Tuning a minibinder against the ribonuclease VapC

VapC is a ribonuclease, in this case from the Rhizobium/Agrobacterium group of bacteria. The site addressed here is made of helices and their adjoining loops, and the binder is an 85-residue miniprotein. Every structure and binding outcome below comes from prediction, and nothing was measured.

Target sequence: MVKVLFDTNIVIDVLKGVPPASDVLSSYPQRAVSIITWMEVMVGTPGALTDATRDFLRGFQLIGLDENVAEQAVILRQLHRLKLPDAVIWATAKVHGLSLLTRDTKGFPRQHPEIIVPYEV

Starting binder: HPLTLNEQFLILAERVEEAEKRGDEKKLAESIKEAADVHLKMKKLNNQYLIHLRYLFRKHPDNEEIRKIGEEFERKFEEIIRKNQ

The two are predicted to dock like this:
């Protein structure tokens, strides 16, 4: 059963070979990403590497932006002045009962128990 | 200026893609071998290139030449990782 949602910066760190990110990936074999994270990773991928990166992302459950997530994202955006992509990512974690793994402490208040900062770089 | 190893890898990845589209089995294996060799020369770990190579090895299960290239790559890569510990 999936218990964690990987934020974009953690997935990017895995792709760059940042060692603590690789350890985190291995610690959560059942894991998810938001459709926003999927899009952000794919936009930043060199064209020749697109198919392999898509295949790597199939190792995550892809969670879409439905009406429930959208409504929660609006609430989080209003309460915390998040950029909308971050609000959608956080809302995805909240709606689906997942912990959000992120390095972005500036956008995500640490006092929320679902937000986990697994390492610093 | 001379090409960096990163630039060499990406050029070779494009050659692999072109060989796949044309069905050129010899060029495919040659380009994969060259890309694997370029990656083995890199001092920094780059998981995206490693992910790409492993994807290519899995994508061509019926190509014995590519299978042998993948086995040799994994052996050499394991040895490099062990030495850097």
């Amino acid at each position: 059963m999936v218990k964690v949602l990987f934020d974009t910066n953690i997935v990017i760190d895995v792709l760059k070979g940042v060692p603590p990110a690789s350890d985190v990936l291995s610690s959560y074999p059942q894991r998810a990403v938001s459709i926003i994270t999927w899009m952000e990773v794919m936009v930043g991928t060199p064209g020749a590497l697109t198919d392999a990166t898509r295949d790597f992302l199939r190792g995550f459950q892809l969670i879409g932006l439905d009406e429930n997530v959208a409504e929660q994202a609006v609430i989080l955006r209003q309460l915390h002045r998040l950029k909308l992509p971050d609000a959608v990512i956080w809302a995805t974690a909240k709606v689906h009962g997942l912990s959000l793994l992120t390095r972005d402490t500036k956008g995500f208040p640490r006092q929320h128990p679902e937000i986990i900062v697994p390492y610093e770089v | 200026h001379p090409l960096t190893l990163n630039e060499q890898f990406l050029i070779l990845a494009e050659r692999v893609e072109e060989a796949e589209k044309r069905g050129d089995e010899k060029k495919l294996a040659e380009s994969i071998k060259e890309a694997a060799d370029v990656h083995l020369k890199m001092k920094k770990l780059n998981n995206q290139y490693l992910i790409h190579l492993r994807y290519l090895f899995r994508k061509h299960p019926d190509n014995e030449e590519i299978r042998k290239i993948g086995e040799e790559f994994e052996r050499k890569f394991e040895e490099i990782i062990r030495k850097n510990q």

One side of the site runs from target V14 to S22, and the other from T45 to F56. At the start, a binder loop met the first stretch, while the binder's third helix lay along the second, joined by L10 from its first helix. Each variant was built on the running best and compared with it.

The first variant changed N to T at position 47 and I to V at position 51. N47, in the loop, had hydrogen-bonded to target S22 and the V14 backbone while touching L15 and G17. I51, in the third helix, had rested on target F56. Predicted affinity fell sharply. The complex could not be modelled reliably, and neither change can be singled out.

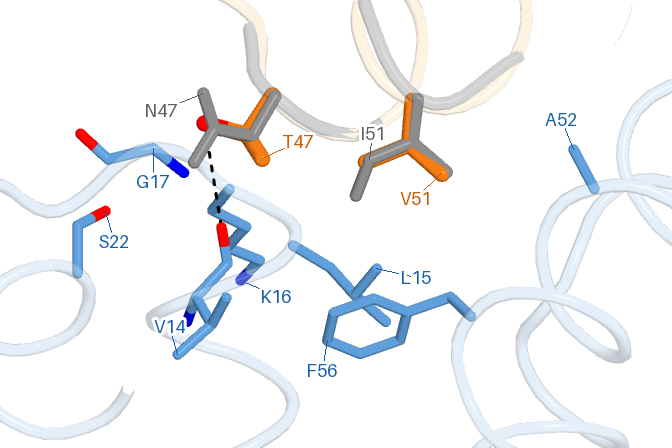
N to T at 47 and I to V at 51, with old side chains gray, new ones orange, and target residues including V14, S22 and F56 blue. Here and below, any dashes link polar atoms that lie close in one sampled model; the text counts only contacts that most of the models share.

Next came N to G at position 47 alone, replacing the same asparagine beside target V14 and S22. Predicted binding improved, and this became the running best. G47 made a backbone hydrogen bond with target L15, and binder L45 settled against target G17. Glycine's flexibility may have let the loop fit more closely.

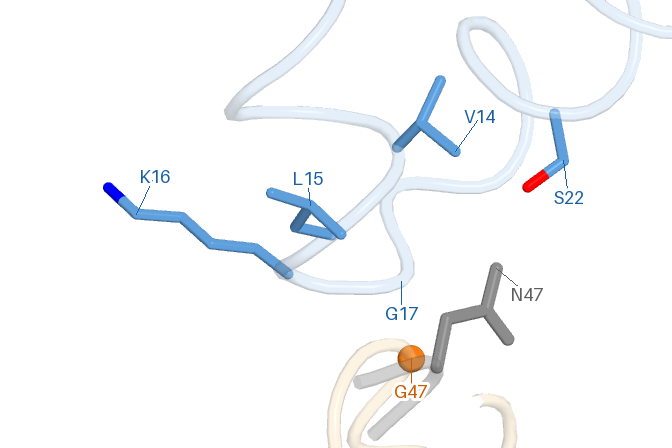
N to G at 47, near target V14, L15, G17 and S22.

Changing L to K at position 10 replaced a leucine lying against target P46 and L49. The variant was predicted to bind more weakly. The lysine found no lasting partner, and the hydrogen bonds from binder G47 to target L15 and binder Q48 to target T53 disappeared. A charge probably suits this nonpolar patch poorly.

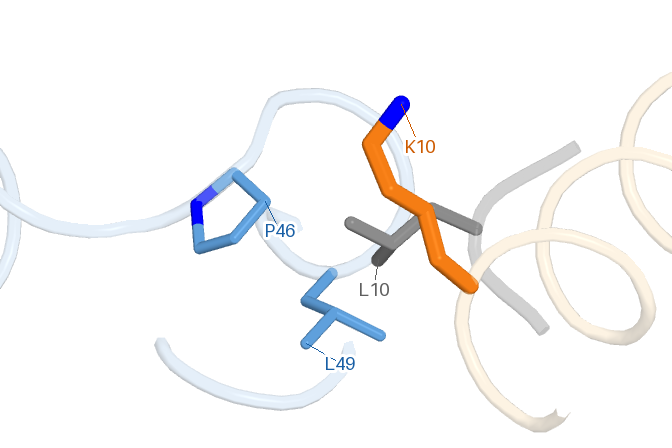
L to K at 10, beside target P46 and L49.

The next variant paired Q to L at position 48 with I to L at position 51. Q48 had touched target L15 and L49, hydrogen-bonding to the L15 backbone and T53, while I51 had met target F56. The pair scored below the running best. With no dependable placement of the binder, the contacts offer no explanation.

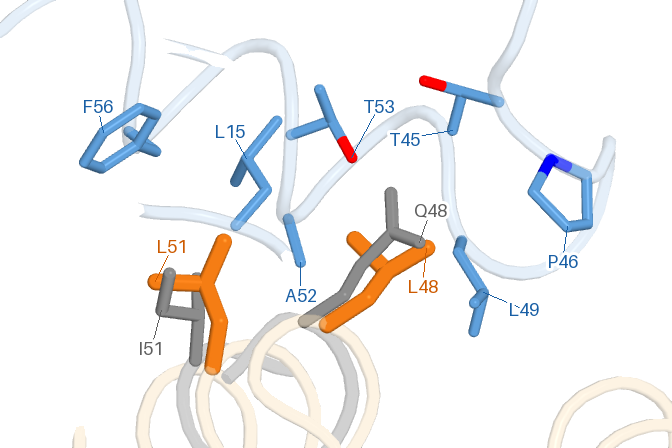
Q to L at 48 and I to L at 51, with target L15, L49, T53 and F56.

Farther along the third helix, R to E at position 58 reversed the charge of a residue that had formed a salt bridge with target D55. Predicted binding was greatly reduced. No trustworthy bound structure emerged, but repulsion between the glutamate and the aspartate is a plausible cause.

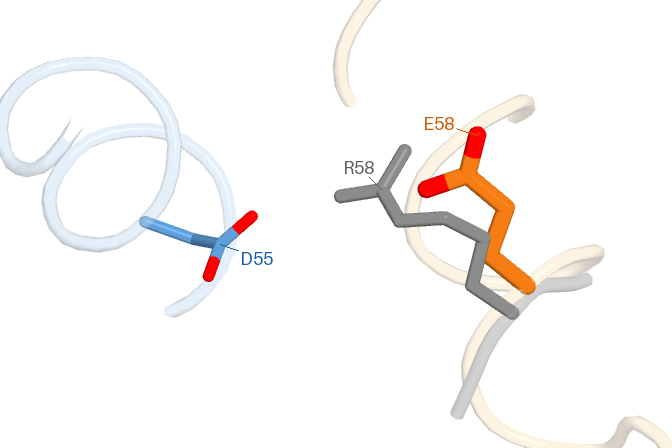
R to E at 58, with target D55.

H to F at position 52 replaced a histidine that sat on target L49 and A52. Predicted affinity rose substantially, and the change was carried forward. Phenylalanine kept the same partners, and binder Q48 gained a hydrogen bond to target T45. A wholly nonpolar ring likely matches leucine and alanine better than histidine, whose nitrogens are costly to pull out of water.

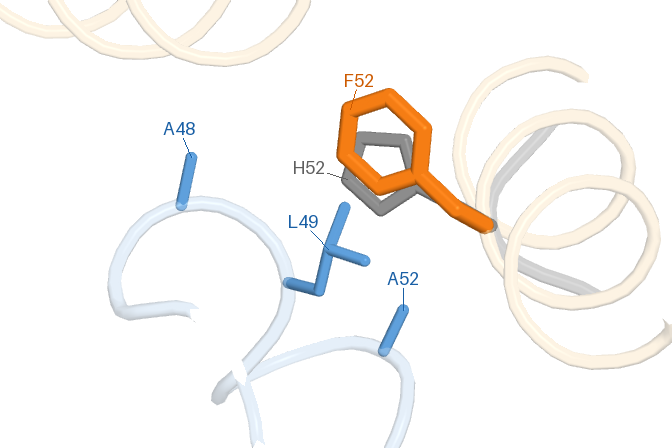
H to F at 52, against target A48, L49 and A52.

A helical turn away, Y to M at position 55 replaced a tyrosine spanning target D51, A52 and D55. This scored far below the running best. Methionine still reached target D51 and A52 but not D55, suggesting that a slim, flexible chain cannot cover the surface as the broad ring did.

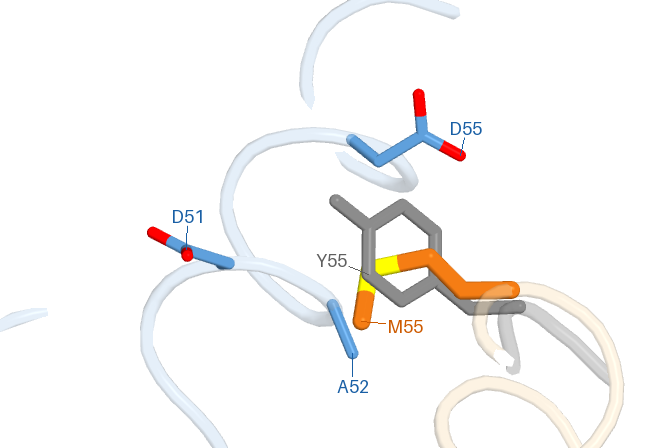
Y to M at 55, with target D51, A52 and D55.

Another variant combined L to V at position 10 with F to Y at position 52. The leucine had touched target P46 and L49, and the phenylalanine target L49 and A52. Predicted affinity was lower. Tyrosine kept the ring's contacts, while valine reached only P46. Either the shorter side chain or a hydroxyl near nonpolar surface could be responsible.

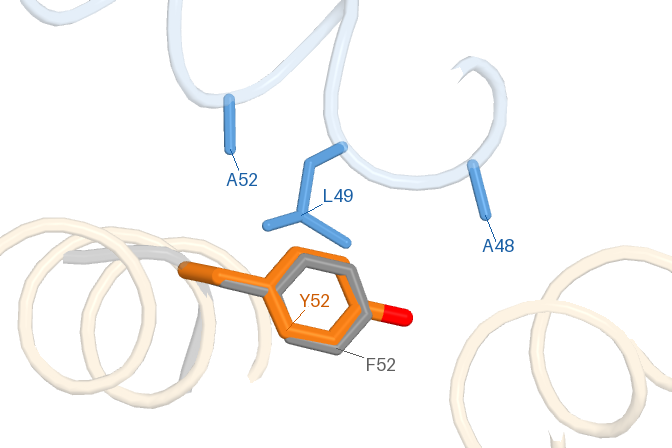
F to Y at 52, near target L49 and A52.

F to Q at position 52 exchanged the ring on target L49 and A52 for an amide. Predicted binding dropped steeply. Glutamine touched the same residues, but binder L45 left target G17 and binder Q48 lost its bond to target T45. Reaching this patch with a polar group seems not to be enough.

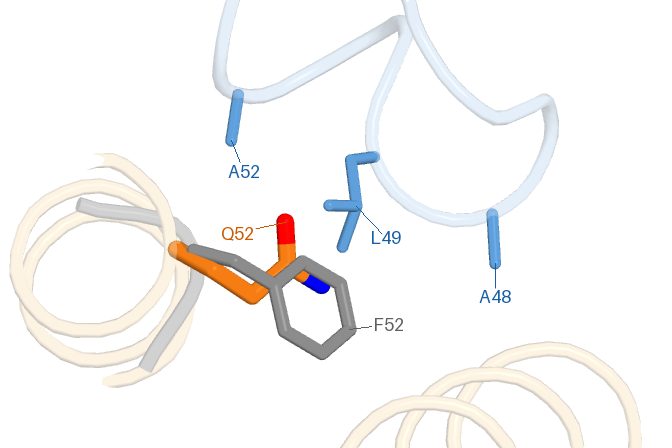
F to Q at 52, beside target L49 and A52.

Two tyrosines were then changed together, Y to I at position 49 and Y to K at position 55. The first had leaned on target L49, the second on target D51, A52 and D55. The variant was predicted to bind much more weakly, and its placement was uncertain. Losing the ring at 55 would fit the methionine result, though the change at 49 may also have mattered.

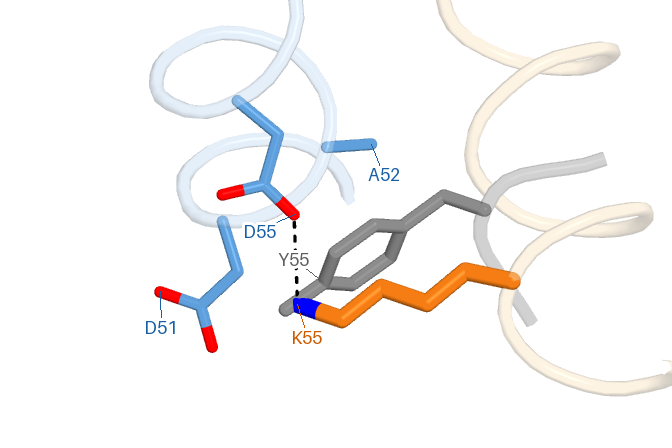
Y to K at 55, with target D51, A52 and D55.

Q to L at position 48 was next combined with Y to F at position 49. Both old residues had touched target L49, and Q48 had also hydrogen-bonded to target L15, T45 and T53. Predicted affinity fell. Both replacements still met target L49 and the backbone bond to L15 survived, but leucine could not bond to the threonines, which may account for the decline.

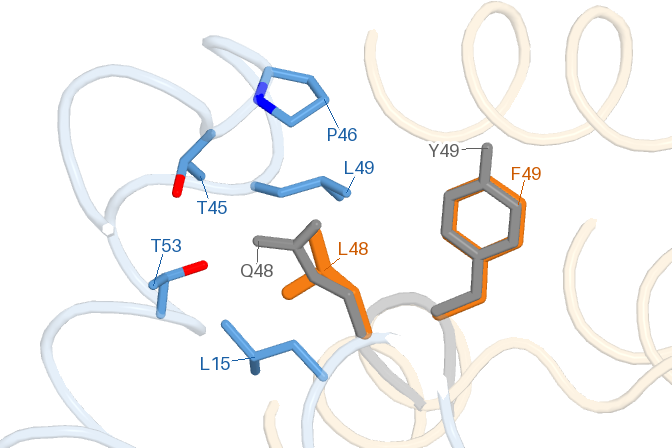
Q to L at 48 and Y to F at 49, with target L15, T45, L49 and T53.

The following variant changed N to S at position 46 and R to K at position 58. N46, in the loop, had only grazed target L15 and K16, while R58 had paired with target D55. Predicted affinity was higher, and both changes joined the running best. S46 hydrogen-bonded to target S22 and the G17 backbone, K58 kept the salt bridge, and binder K44 gained a bond to the target K16 backbone. In exchange, binder L10, L45 and G47 lost their respective contacts with target L49, G17 and L15. The loop's new bonds are a likely source of the gain, although this variant cannot separate the two changes.

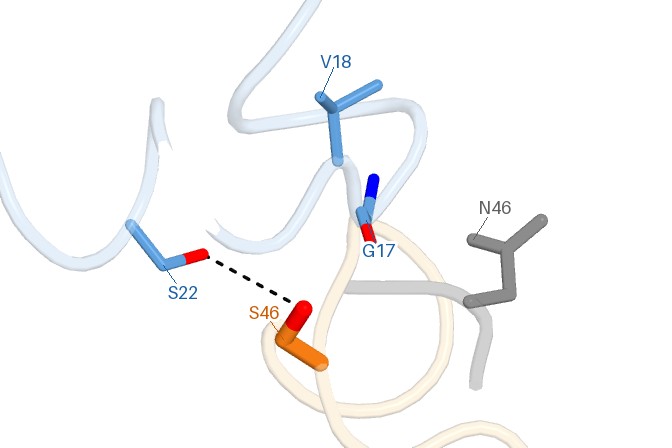
N to S at 46 near target G17, V18 and S22, with the old binder overlaid on the new pose.

E to D at position 14 came with Q to E at position 48. E14, in the first helix, had just brushed target A48, and Q48 had engaged target L15, L49 and T53. Predicted binding was essentially unchanged, so the running best stayed. D14 remained marginal, while E48 lost the bond to target T53 and formed a salt bridge with target K16, perhaps an even trade.

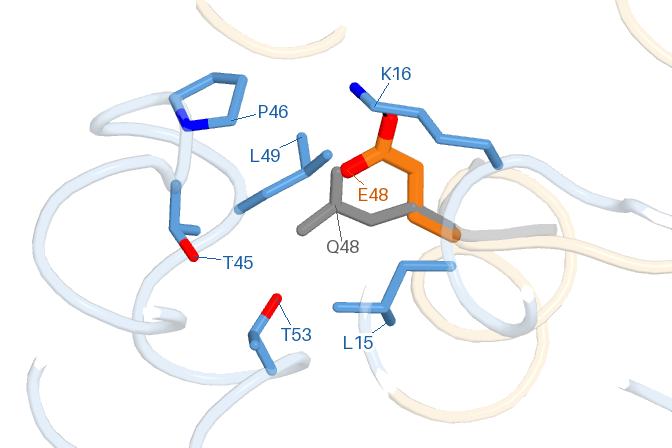
Q to E at 48, with target L15, K16, L49 and T53.

Q to L at position 48 was then made alone, replacing the glutamine bonded to target T53. It scored below the running best. Leucine kept the backbone bond and the packing against target L15 and L49, and binder L10 regained target L49. Nonpolar contact apparently did not make up for the missing side-chain hydrogen bond.

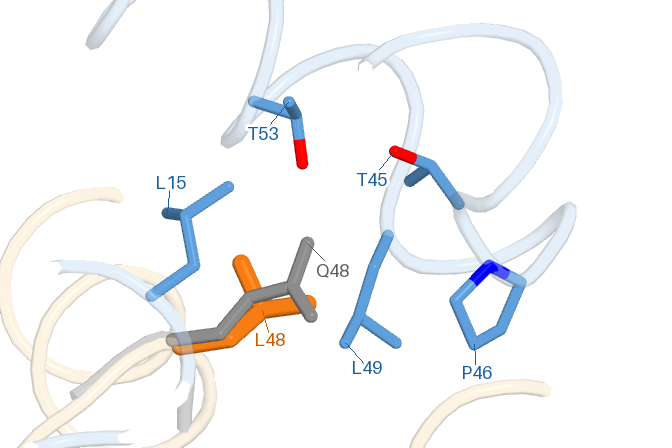
Q to L at 48, near target L15, L49 and T53.

With F to L at position 52, a branched side chain replaced the ring on target L49 and A52. Predicted binding was reduced. Leucine held those contacts, but binder L10 slipped off target P46. The ring's size or flatness probably matters along with its nonpolar character.

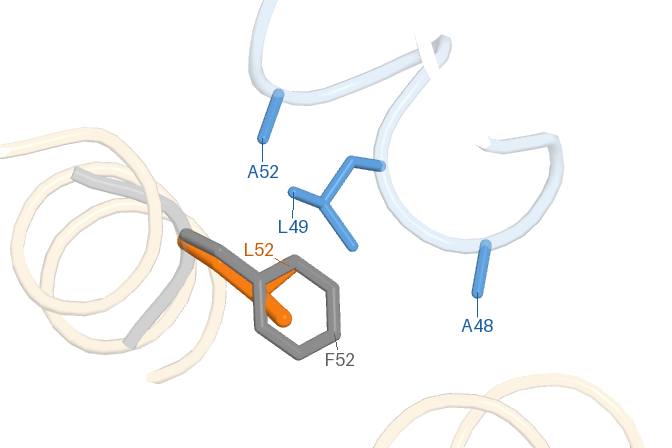
F to L at 52, against target L49 and A52.

F to N at position 52 put a short amide where the ring had met those same target residues. Predicted affinity was far lower. Asparagine still touched both, and binder L10 recovered target L49. As with glutamine, the likely problem was a polar group facing hydrocarbon.

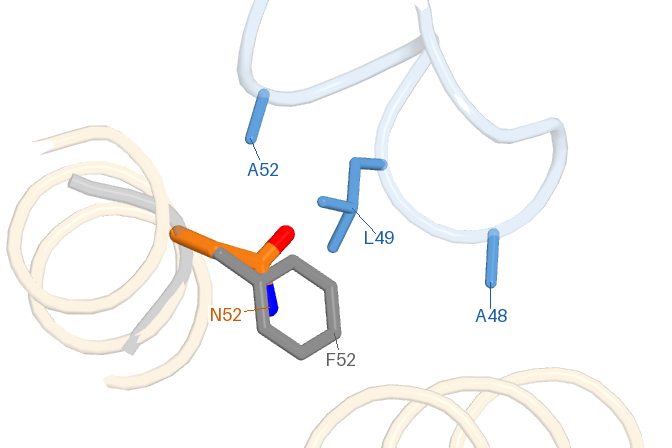
F to N at 52, with target L49 and A52.

Y to R at position 49 replaced the tyrosine resting on target L49. This variant was predicted to bind more weakly. Arginine made no persistent contact, and binder S46 lost its bond to target S22, although binder L10 again reached target L49. A long, charged chain presumably covers a leucine less well than a ring does.

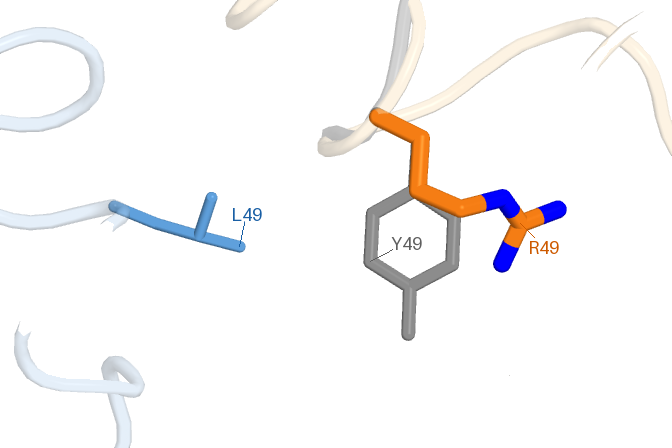
Y to R at 49, beside target L49.

V to I at position 16 was paired with S to N at position 46. V16, in the first helix, had no stable contact with the target, whereas S46 had bonded to target G17 and S22. Predicted affinity fell a long way. I16 made no lasting contact either, and N46 only skimmed target L15 and K16. Binder G47 regained its bond to target L15, but binder K44 lost its bond to target K16. This points to the serine's importance, though isoleucine could have disturbed the binder's own packing.

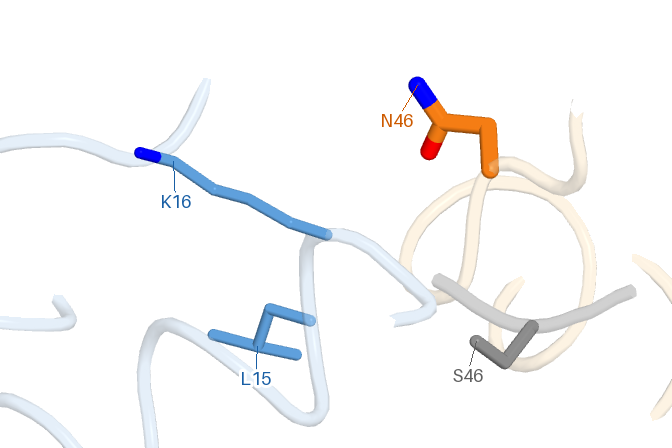
S to N at 46 near target L15 and K16, with the old binder overlaid on the new pose.

The best design overall carried N to S at position 46, N to G at position 47, H to F at position 52 and R to K at position 58. It was predicted to bind far more tightly than the start, and its interface was modelled with confidence.

Final binder: HPLTLNEQFLILAERVEEAEKRGDEKKLAESIKEAADVHLKMKKLSGQYLIFLRYLFKKHPDNEEIRKIGEEFERKFEEIIRKNQ

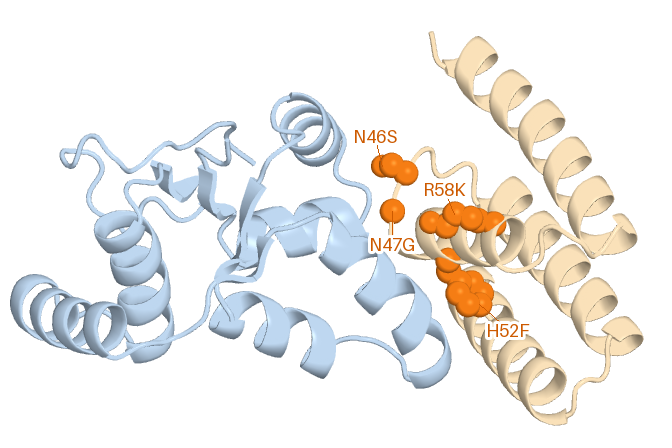
The final complex, with the target pale blue, the binder pale orange and side chains that differ from the start as orange spheres.

The predictions favor a binder helix that covers target L49 and A52 with aromatic rings. Phenylalanine was the best residue tried at binder position 52, with leucine behind it and histidine, glutamine and asparagine far behind. Tyrosines at binder positions 49 and 55 extend that cover, supported by L10 on target P46 and I51 on target F56, although I51 was never changed alone.

Around this core, the predictions favor polar partners: a positive side chain at binder position 58 for target D55, and glutamine or perhaps glutamate at 48. Small loop residues, glycine at 47 and probably serine at 46, suit the target backbone around L15 to G17. The choices to avoid are an amide at binder position 52, loss of the ring at 55, a negative charge at 58, leucine at 48, and a positive charge at 10 or 49.